Designing a minibinder against a PD-(D/E)XK endonuclease-like domain

How does a small protein grip a surface that is part grease and part charge? The target, a PD-(D/E)XK endonuclease-like domain-containing protein, presents helical leucines and isoleucines with acidic and basic side chains close by. A binder must cover the nonpolar atoms without stranding charged groups away from water. Ours has 63 residues and meets the site with three helices.

Target sequence: MSLFQYDDVTHTYSYMGRVIPSVTQCIRLILGDKYKNVPKSILKKAATYGTRVHKILEDYEDGIEYRDLNLYEKNAVEQYKKIKDFETIKKEIFVNYKTVYCGRVDGIGNNIIYDIKTTGKLDIDYISLQLSLYLLAYDEDNYENYKGYVLWLPKRDVGKKIEISLKSKEEILDIVGLIQCLF

Starting binder: MSAPPRSLAELKREFIRAFRSGNFPEAYERLIEIWRARGGDPADEEKQKRRFKRLVAFYRRRR

Folding the sequences together gives this model.
């Protein structure tokens, strides 16, 4: 970990001065930018809300209660409690796959890798690739033993726990080979 | 000998442009050029073709 750095201004990871792509950047290369036509202010508001909800839920798992949640945030916590039927072992952890790519995983359970999404629509193919890349970086040797989930907490709707089909280890290692070539 | 070799950065930009426009034959040619420039072993070229086919499959499934 000590040789990896994150620059808050540029939102980039580096290893010994060399820029290392994030999981998100790798996926954008592969699948393109699906939000390119959405106004930046709307994207920023959605990202701000998502970051806030992630922090609230992280603190909830540590036994911290918030006194000042708005109605959307209260609903997010309520739905999270209804849909999360497994224990979190680790949350909000940095992972790296060698020096090829890196990222931050929302959560790890017992043979579970999961991500929390607050967007109005889910992109299952994006999330499948995202969880697969995270898992390969987190626990390559036991990759086949995990199940992937998204905890979907849409801002104005009922939450759902959805099982995500992870890529096979062979498939994800092929994608990593391309990441190494292209980055 | 026509033109000087394109830089790695230029080849990567051309790959992305070709891939995103659906010109997969050109995208594959750029990928192989990048791979060779990075020291790819010619014996492994069939593996690169398999990897590219998987990438195309992921991209098409999304579309």
């Amino acid at each position: 970990m000590s040789l990896f750095q994150y620059d808050d201004v540029t939102h980039t990871y580096s290893y010994m001065g060399r820029v290392i792509p994030s999981v998100t950047q790798c996926i954008r290369l592969i699948l393109g930018d699906k939000y390119k036509n959405v106004p930046k202010s709307i994207l920023k508001k959605a990202a701000t809300y998502g970051t806030r909800v992630h922090k609230i839920l992280e603190d909830y798992e540590d036994g911290i209660e918030y006194r000042d949640l708005n109605l959307y945030e209260k609903n997010a916590v309520e739905q999270y409690k209804k849909i999360k039927d497994f224990e979190t072992i680790k949350k909000e952890i940095f992972v790296n796959y060698k020096t090829v790519y890196c990222g931050r995983v929302d959560g790890i359970g017992n043979n579970i890798i999961y991500d929390i999404k607050t967007t109005g629509k889910l992109d299952i193919d994006y999330i499948s690739l995202q969880l697969s890349l995270y898992l390969l970086a987190y626990d390559e040797d036991n990759y086949e033993n995990y199940k992937g989930y998204v905890l979907w907490l849409p801002k104005r709707d009922v939450g759902k726990k959805i099982e995500i089909s992870l890529k096979s280890k062979e498939e994800i290692l092929d994608i990593v080979g391309l990441i190494q070539c292209l980055f | 000998m026509s033109a000087p070799p394109r830089s790695l950065a230029e080849l990567k930009r051309e790959f992305i442009r070709a891939f995103r426009s659906g010109n997969f034959p050109e995208a594959y040619e750029r990928l192989i050029e990048i791979w060779r420039a990075r020291g790819g072993d010619p014996a492994d070229e069939e593996k690169q073709k398999r990897r590219f086919k998987r990438l195309v499959a992921f991209y098409r499934r999304r579309r």

Nothing here is measured at the bench: the structures and the effect of every swap are computed. Each mutant is compared with the parent sequence, the best design up to that point. Swaps always refer to the binder.

1. What happens with R54T, in helix 3? Result: the mutant is predicted to bind far better and becomes the parent sequence. The arginine forms salt bridges with the target's E170, E171 and D174. Threonine gives these up but stays against E171 and D174, hydrogen-bonds to D174 and adds contact with I175. Binder F58 now reaches target E171, while binder R51 loses its bridge to D174. A compact side chain, part polar and part nonpolar, may let the helix sit more snugly.

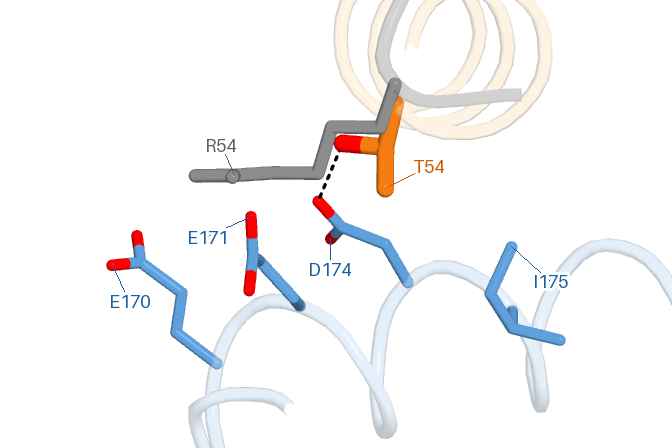
R54T beside target E170, E171, D174 and I175, with the old side chain gray, the new one orange and the target's residues blue. Only one of the repeated predictions is pictured each time, with dashes for its possible hydrogen bonds; some don't hold up in repeat predictions, and the text doesn't count them.

2. What does R62A do at the end of helix 3? Result: the modelled interface improves, and the swap is kept. Arginine touches target L31, K34 and D125, with a hydrogen bond to the L31 backbone and a salt bridge to D123. Alanine retains only the contacts with L31 and D125. These losses do not explain the gain, but they suggest that the polar links are dispensable.

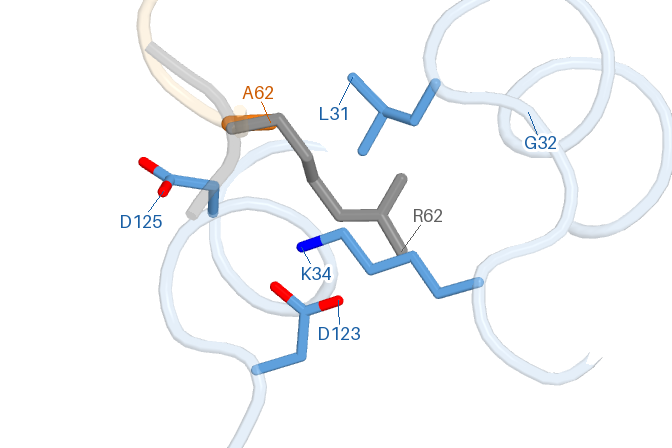
R62A with target L31, K34, D123 and D125.

3. How does R50K/R61M, both in helix 3, compare? Result: predicted binding is essentially unchanged, so the parent sequence stands. Lysine keeps the arginine's salt bridge to target D174 and adds one to E170. Methionine at 61 gives up a bridge to target D125 but also removes a positive charge near target K167. The effects may cancel, or each may be small.

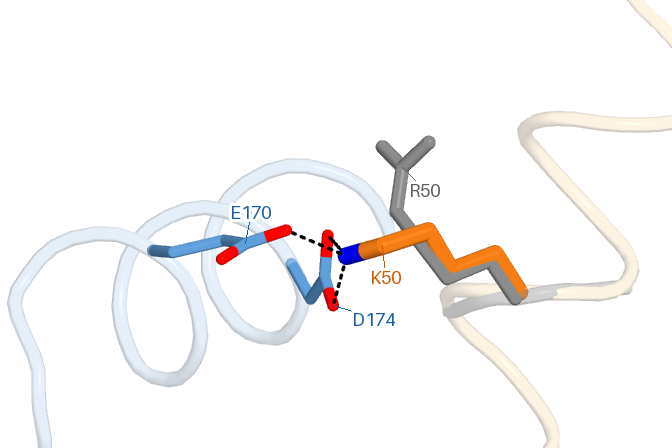
R50K with target E170 and D174.

4. And F58Q/Y59I, on neighbouring positions of helix 3? Result: the mutant is predicted to bind far worse and is discarded. In the parent sequence, F58 lies against target L129, K167, E171 and I175, and Y59 against target L31. The mutant has no reliable docked position, so its contacts cannot be read. Losing two broad aromatic faces is a plausible cause, though their shares cannot be separated.

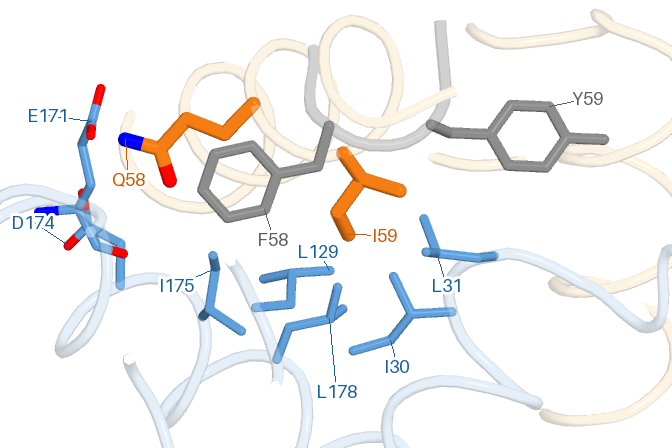
F58Q/Y59I with target I30, L31, L129, E171 and I175.

5. What about L31K/L55M, in helices 2 and 3? Result: the modelled interface deteriorates severely, and neither swap survives. Binder L31 normally covers target L178 and L182, while binder L55 meets target I30, I175 and L178. The mutant cannot be placed with any confidence. Burying a lysine among leucines should be costly, but the methionine may also contribute.

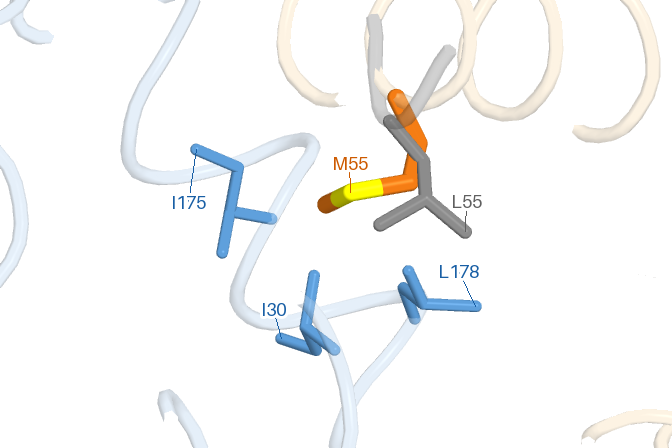
L55M with target I30, I175 and L178.

6. What follows from L55A/R61A, both in helix 3? Result: this pair is predicted to bind better and joins the parent sequence. Of the leucine's partners, target I30, I175 and L178, alanine keeps only I30. At 61, the salt bridge to target D125 goes, along with the like charge near target K167. Binder F19 gains contact with target I30, and binder R20 loses a hydrogen bond to the backbone of target L29. Less crowding or less repulsion could be responsible; neither swap is tested alone.

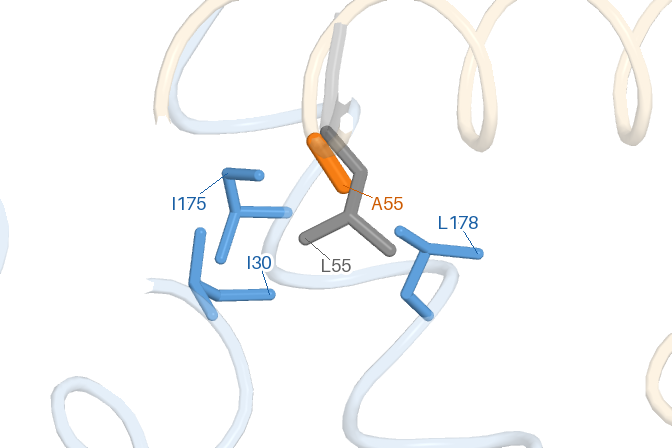
L55A with target I30, I175 and L178.

7. How do helices 1 and 2 take F15Y/R38K? Result: the modelled interface improves, and both swaps are carried forward. Phenylalanine touches target L29 and L182, tyrosine only L182. Arginine rests on target C181 and hydrogen-bonds to its backbone, whereas lysine bonds to the backbones of both Q180 and C181. Binder F19 and A55 ease away from target I30. A positive charge suits the free carbonyls at a helix end, which may help, but the credit belongs to the pair.

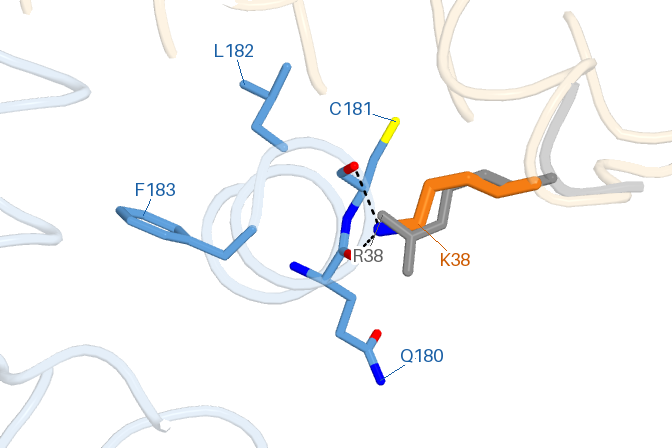
R38K with target Q180, C181, L182 and F183.

8. What does F58K do on its own in helix 3? Result: predicted binding is far worse, and the parent sequence is retained. The ring now spans target I30, L129, K167, E171 and I175; with lysine, no trustworthy complex emerges. Although lysine could in principle pair with E171, a thin, charged chain is probably a poor substitute for a flat ring in this largely nonpolar recess.

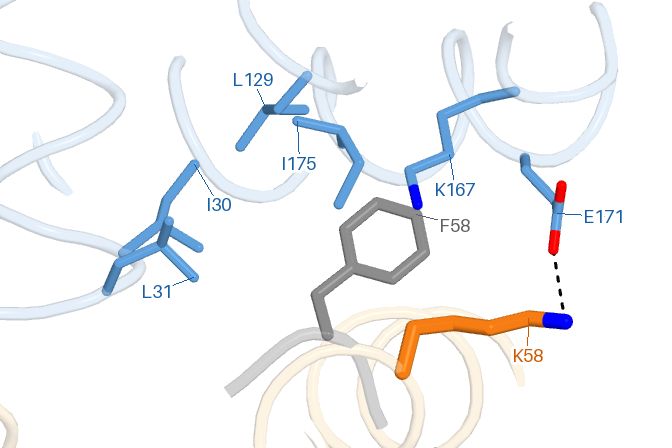
F58K with target I30, L129, K167, E171 and I175.

9. Where does Y15I/Q48W, in helices 1 and 3, lead? Result: the modelled interface deteriorates sharply, so the pair is dropped. Isoleucine only grazes target L182, the tyrosine's partner. Glutamine 48 has no lasting target contact, while tryptophan reaches G177, L178 and C181. Meanwhile, binder W35 loses target C181 and binder K38 loses its bond to target Q180. The new bulk may displace helix 2, or the missing ring at 15 may matter more.

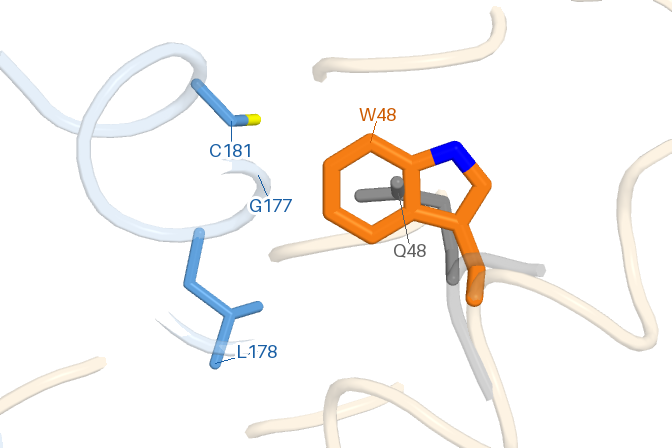
Q48W with target G177, L178 and C181.

10. And Y15W/I34L, in helices 1 and 2? Result: the mutant is predicted to bind worse and is set aside. Tryptophan keeps the tyrosine's contact with target L182 and adds L29. Leucine, however, only brushes target C181, where isoleucine sits firmly, and binder R51 loses target L178. Shape may count for more than added nonpolar area, though either swap could be at fault.

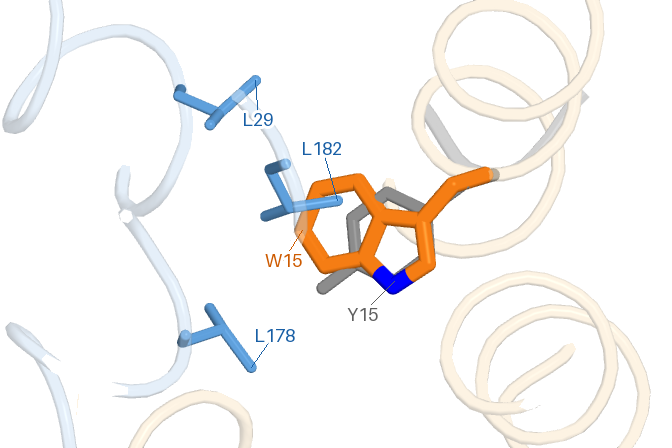
Y15W with target L29, L178 and L182.

11. What comes of reversing a charge in helix 1 with R20E? Result: the modelled interface holds about level, and the parent sequence stays. Arginine hydrogen-bonds to the backbone of target R28; glutamate instead lies against target G32. Neither that bond nor the positive charge appears essential.

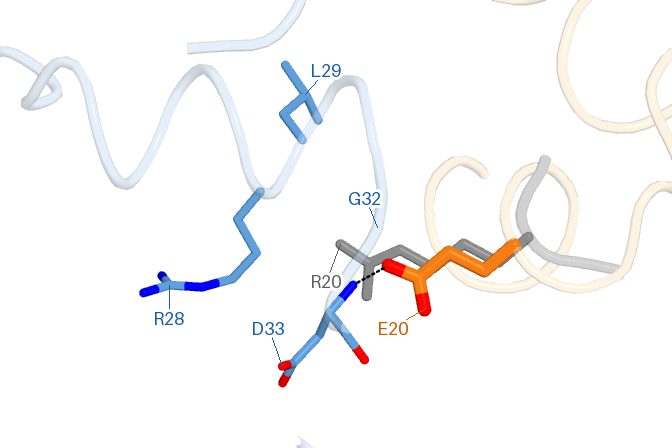
R20E with target R28, L29, G32 and D33.

12. How does F52M/A55D fare in helix 3? Result: it is predicted to bind far worse and is not kept. Binder F52 only skims target L178, and binder A55 sits loosely over target I30, I175 and L178. The mutant's placement is too uncertain to interpret. Aspartate would face a nonpolar patch with little to replace its water, a likely penalty, although losing F52 could also disturb the binder's fold.

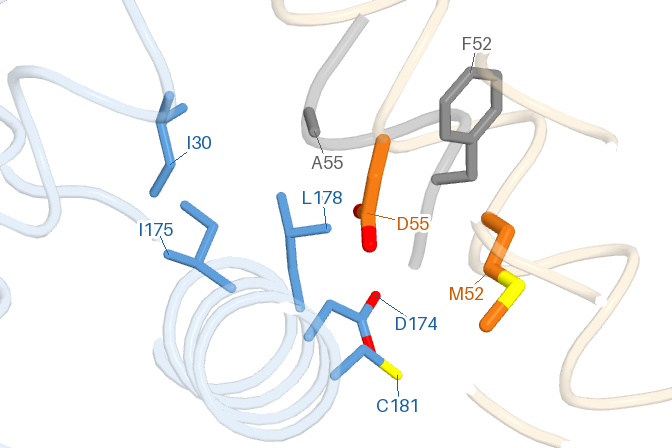
F52M/A55D with target I30, D174, I175, L178 and C181.

13. What about F19M/R50L, in helices 1 and 3? Result: the modelled interface deteriorates greatly, leaving the parent sequence in place. Methionine, like the phenylalanine before it, makes only glancing contact near target I30. Leucine cannot form the arginine's salt bridge to target D174. Binder T54 also loses target I175, and binder R20 its bond to target R28. Since lysine at 50 is tolerated in mutant 3, the lost charge is a reasonable suspect, but it is not isolated.

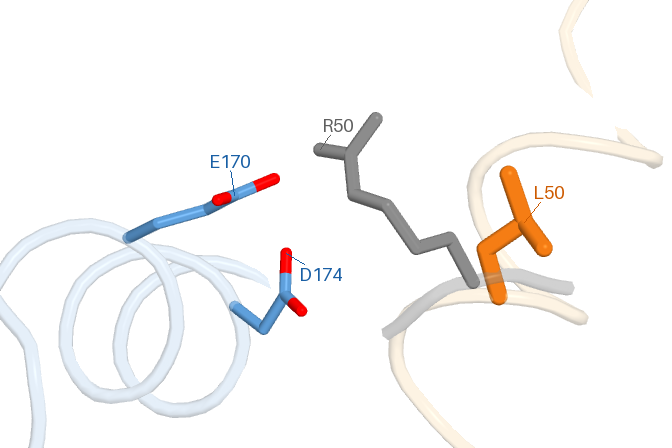
R50L with target E170 and D174.

14. What does A55K do alone in helix 3? Result: this mutant is predicted to bind far worse and is rejected. Where alanine makes light contact, lysine presses against target I30 and L178 and hydrogen-bonds to the backbone of target L29. Binder W35 loses target C181. One hydrogen bond probably cannot pay for pushing a long, charged side chain into this nonpolar space.

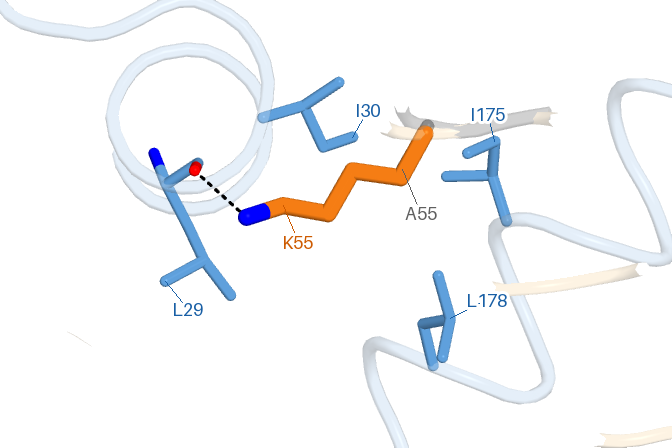
A55K with target L29, I30, I175 and L178.

15. What if A62R restores the arginine at the end of helix 3? Result: predicted binding scarcely moves, and alanine stays. Alanine touches target D125 and hydrogen-bonds through its backbone to target K34. Arginine bonds to the backbones of target L31 and G32 and bridges to D123, but brings its charge near K34. Together with mutant 2, this suggests that these extra links bring no net benefit and that alanine's advantage depends on the surrounding sequence.

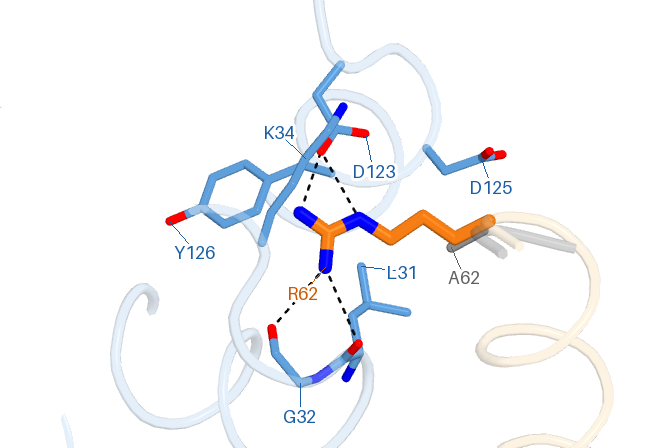
A62R with target L31, G32, K34, D123 and D125.

16. How does K38F/F58Y, in helices 2 and 3, turn out? Result: the modelled interface deteriorates drastically, and both swaps are abandoned. No dependable binding arrangement is found. Phenylalanine cannot make the lysine's hydrogen bonds to the backbones of target Q180 and C181, and tyrosine adds a hydroxyl to the ring that sits by target I30, L129 and I175. Either could be the cause.

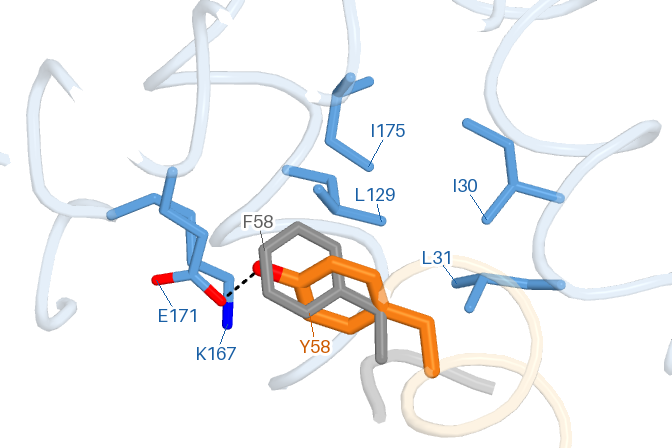
F58Y with target I30, L129, K167, E171 and I175.

17. What does F58H do in helix 3? Result: the mutant is predicted to bind worse, so phenylalanine remains. Histidine keeps contact with target K167 and I175 and hydrogen-bonds to K167, but loses I30, L129 and E171. Binder T54 also loses its bond to target D174. The setback is milder than with lysine, suggesting that a smaller, polar ring does part of the phenylalanine's job.

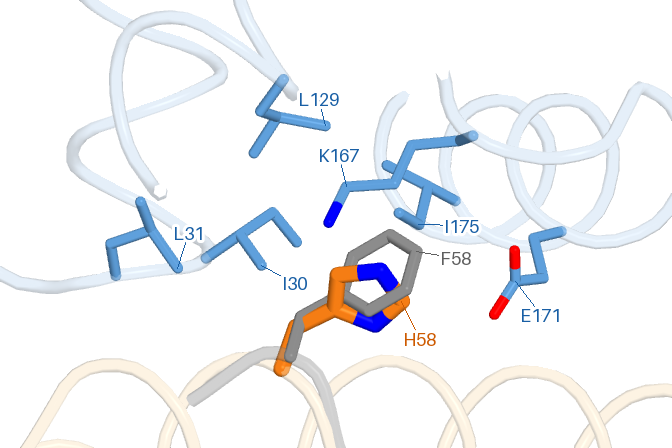
F58H with target I30, L129, K167, E171 and I175.

The best design overall is mutant 7, which carries F15Y/R38K/R54T/L55A/R61A/R62A. It is predicted to bind far better than the starting binder, with a confidently modelled interface.

Final binder: MSAPPRSLAELKREYIRAFRSGNFPEAYERLIEIWRAKGGDPADEEKQKRRFKTAVAFYRAAR

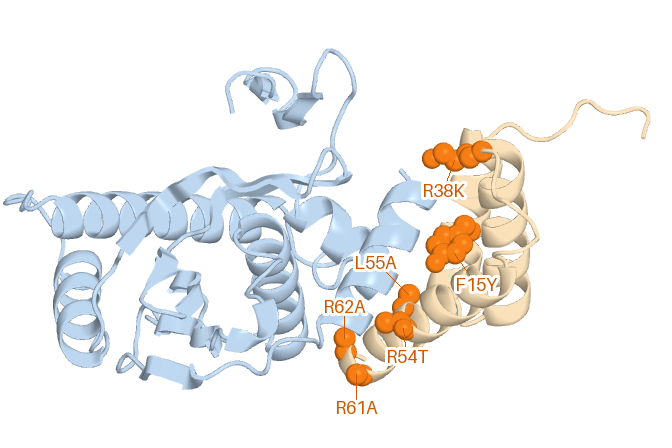
The whole final complex, with the target pale blue, the binder pale orange and the side chains that differ from the start as orange spheres.

So what does this target want? The predictions favor phenylalanine at binder position 58, spanning target I30, L129, K167, E171 and I175, and a compact threonine at 54 that meets I175 and hydrogen-bonds to D174. Binder Y15, L31, I34 and W35 supply nonpolar cover for target L178, C181 and L182, while binder R51 lies along target D174, G177 and L178, and binder Y59 covers target L31.

Around these, the predictions favor a positive residue at binder 50 facing target D174, lysine at 38 for the backbones of target Q180 and C181, and alanine at 55 and 61, though this evidence comes from paired swaps. Binder positions 20 and 62 are more forgiving. Avoid charge at 55, polar replacements at 58 and, less certainly, charge at binder 31 or bulk at 48. Extra salt bridges and hydrogen bonds are no guarantee of better predicted binding; fit against the nonpolar surface appears to matter more.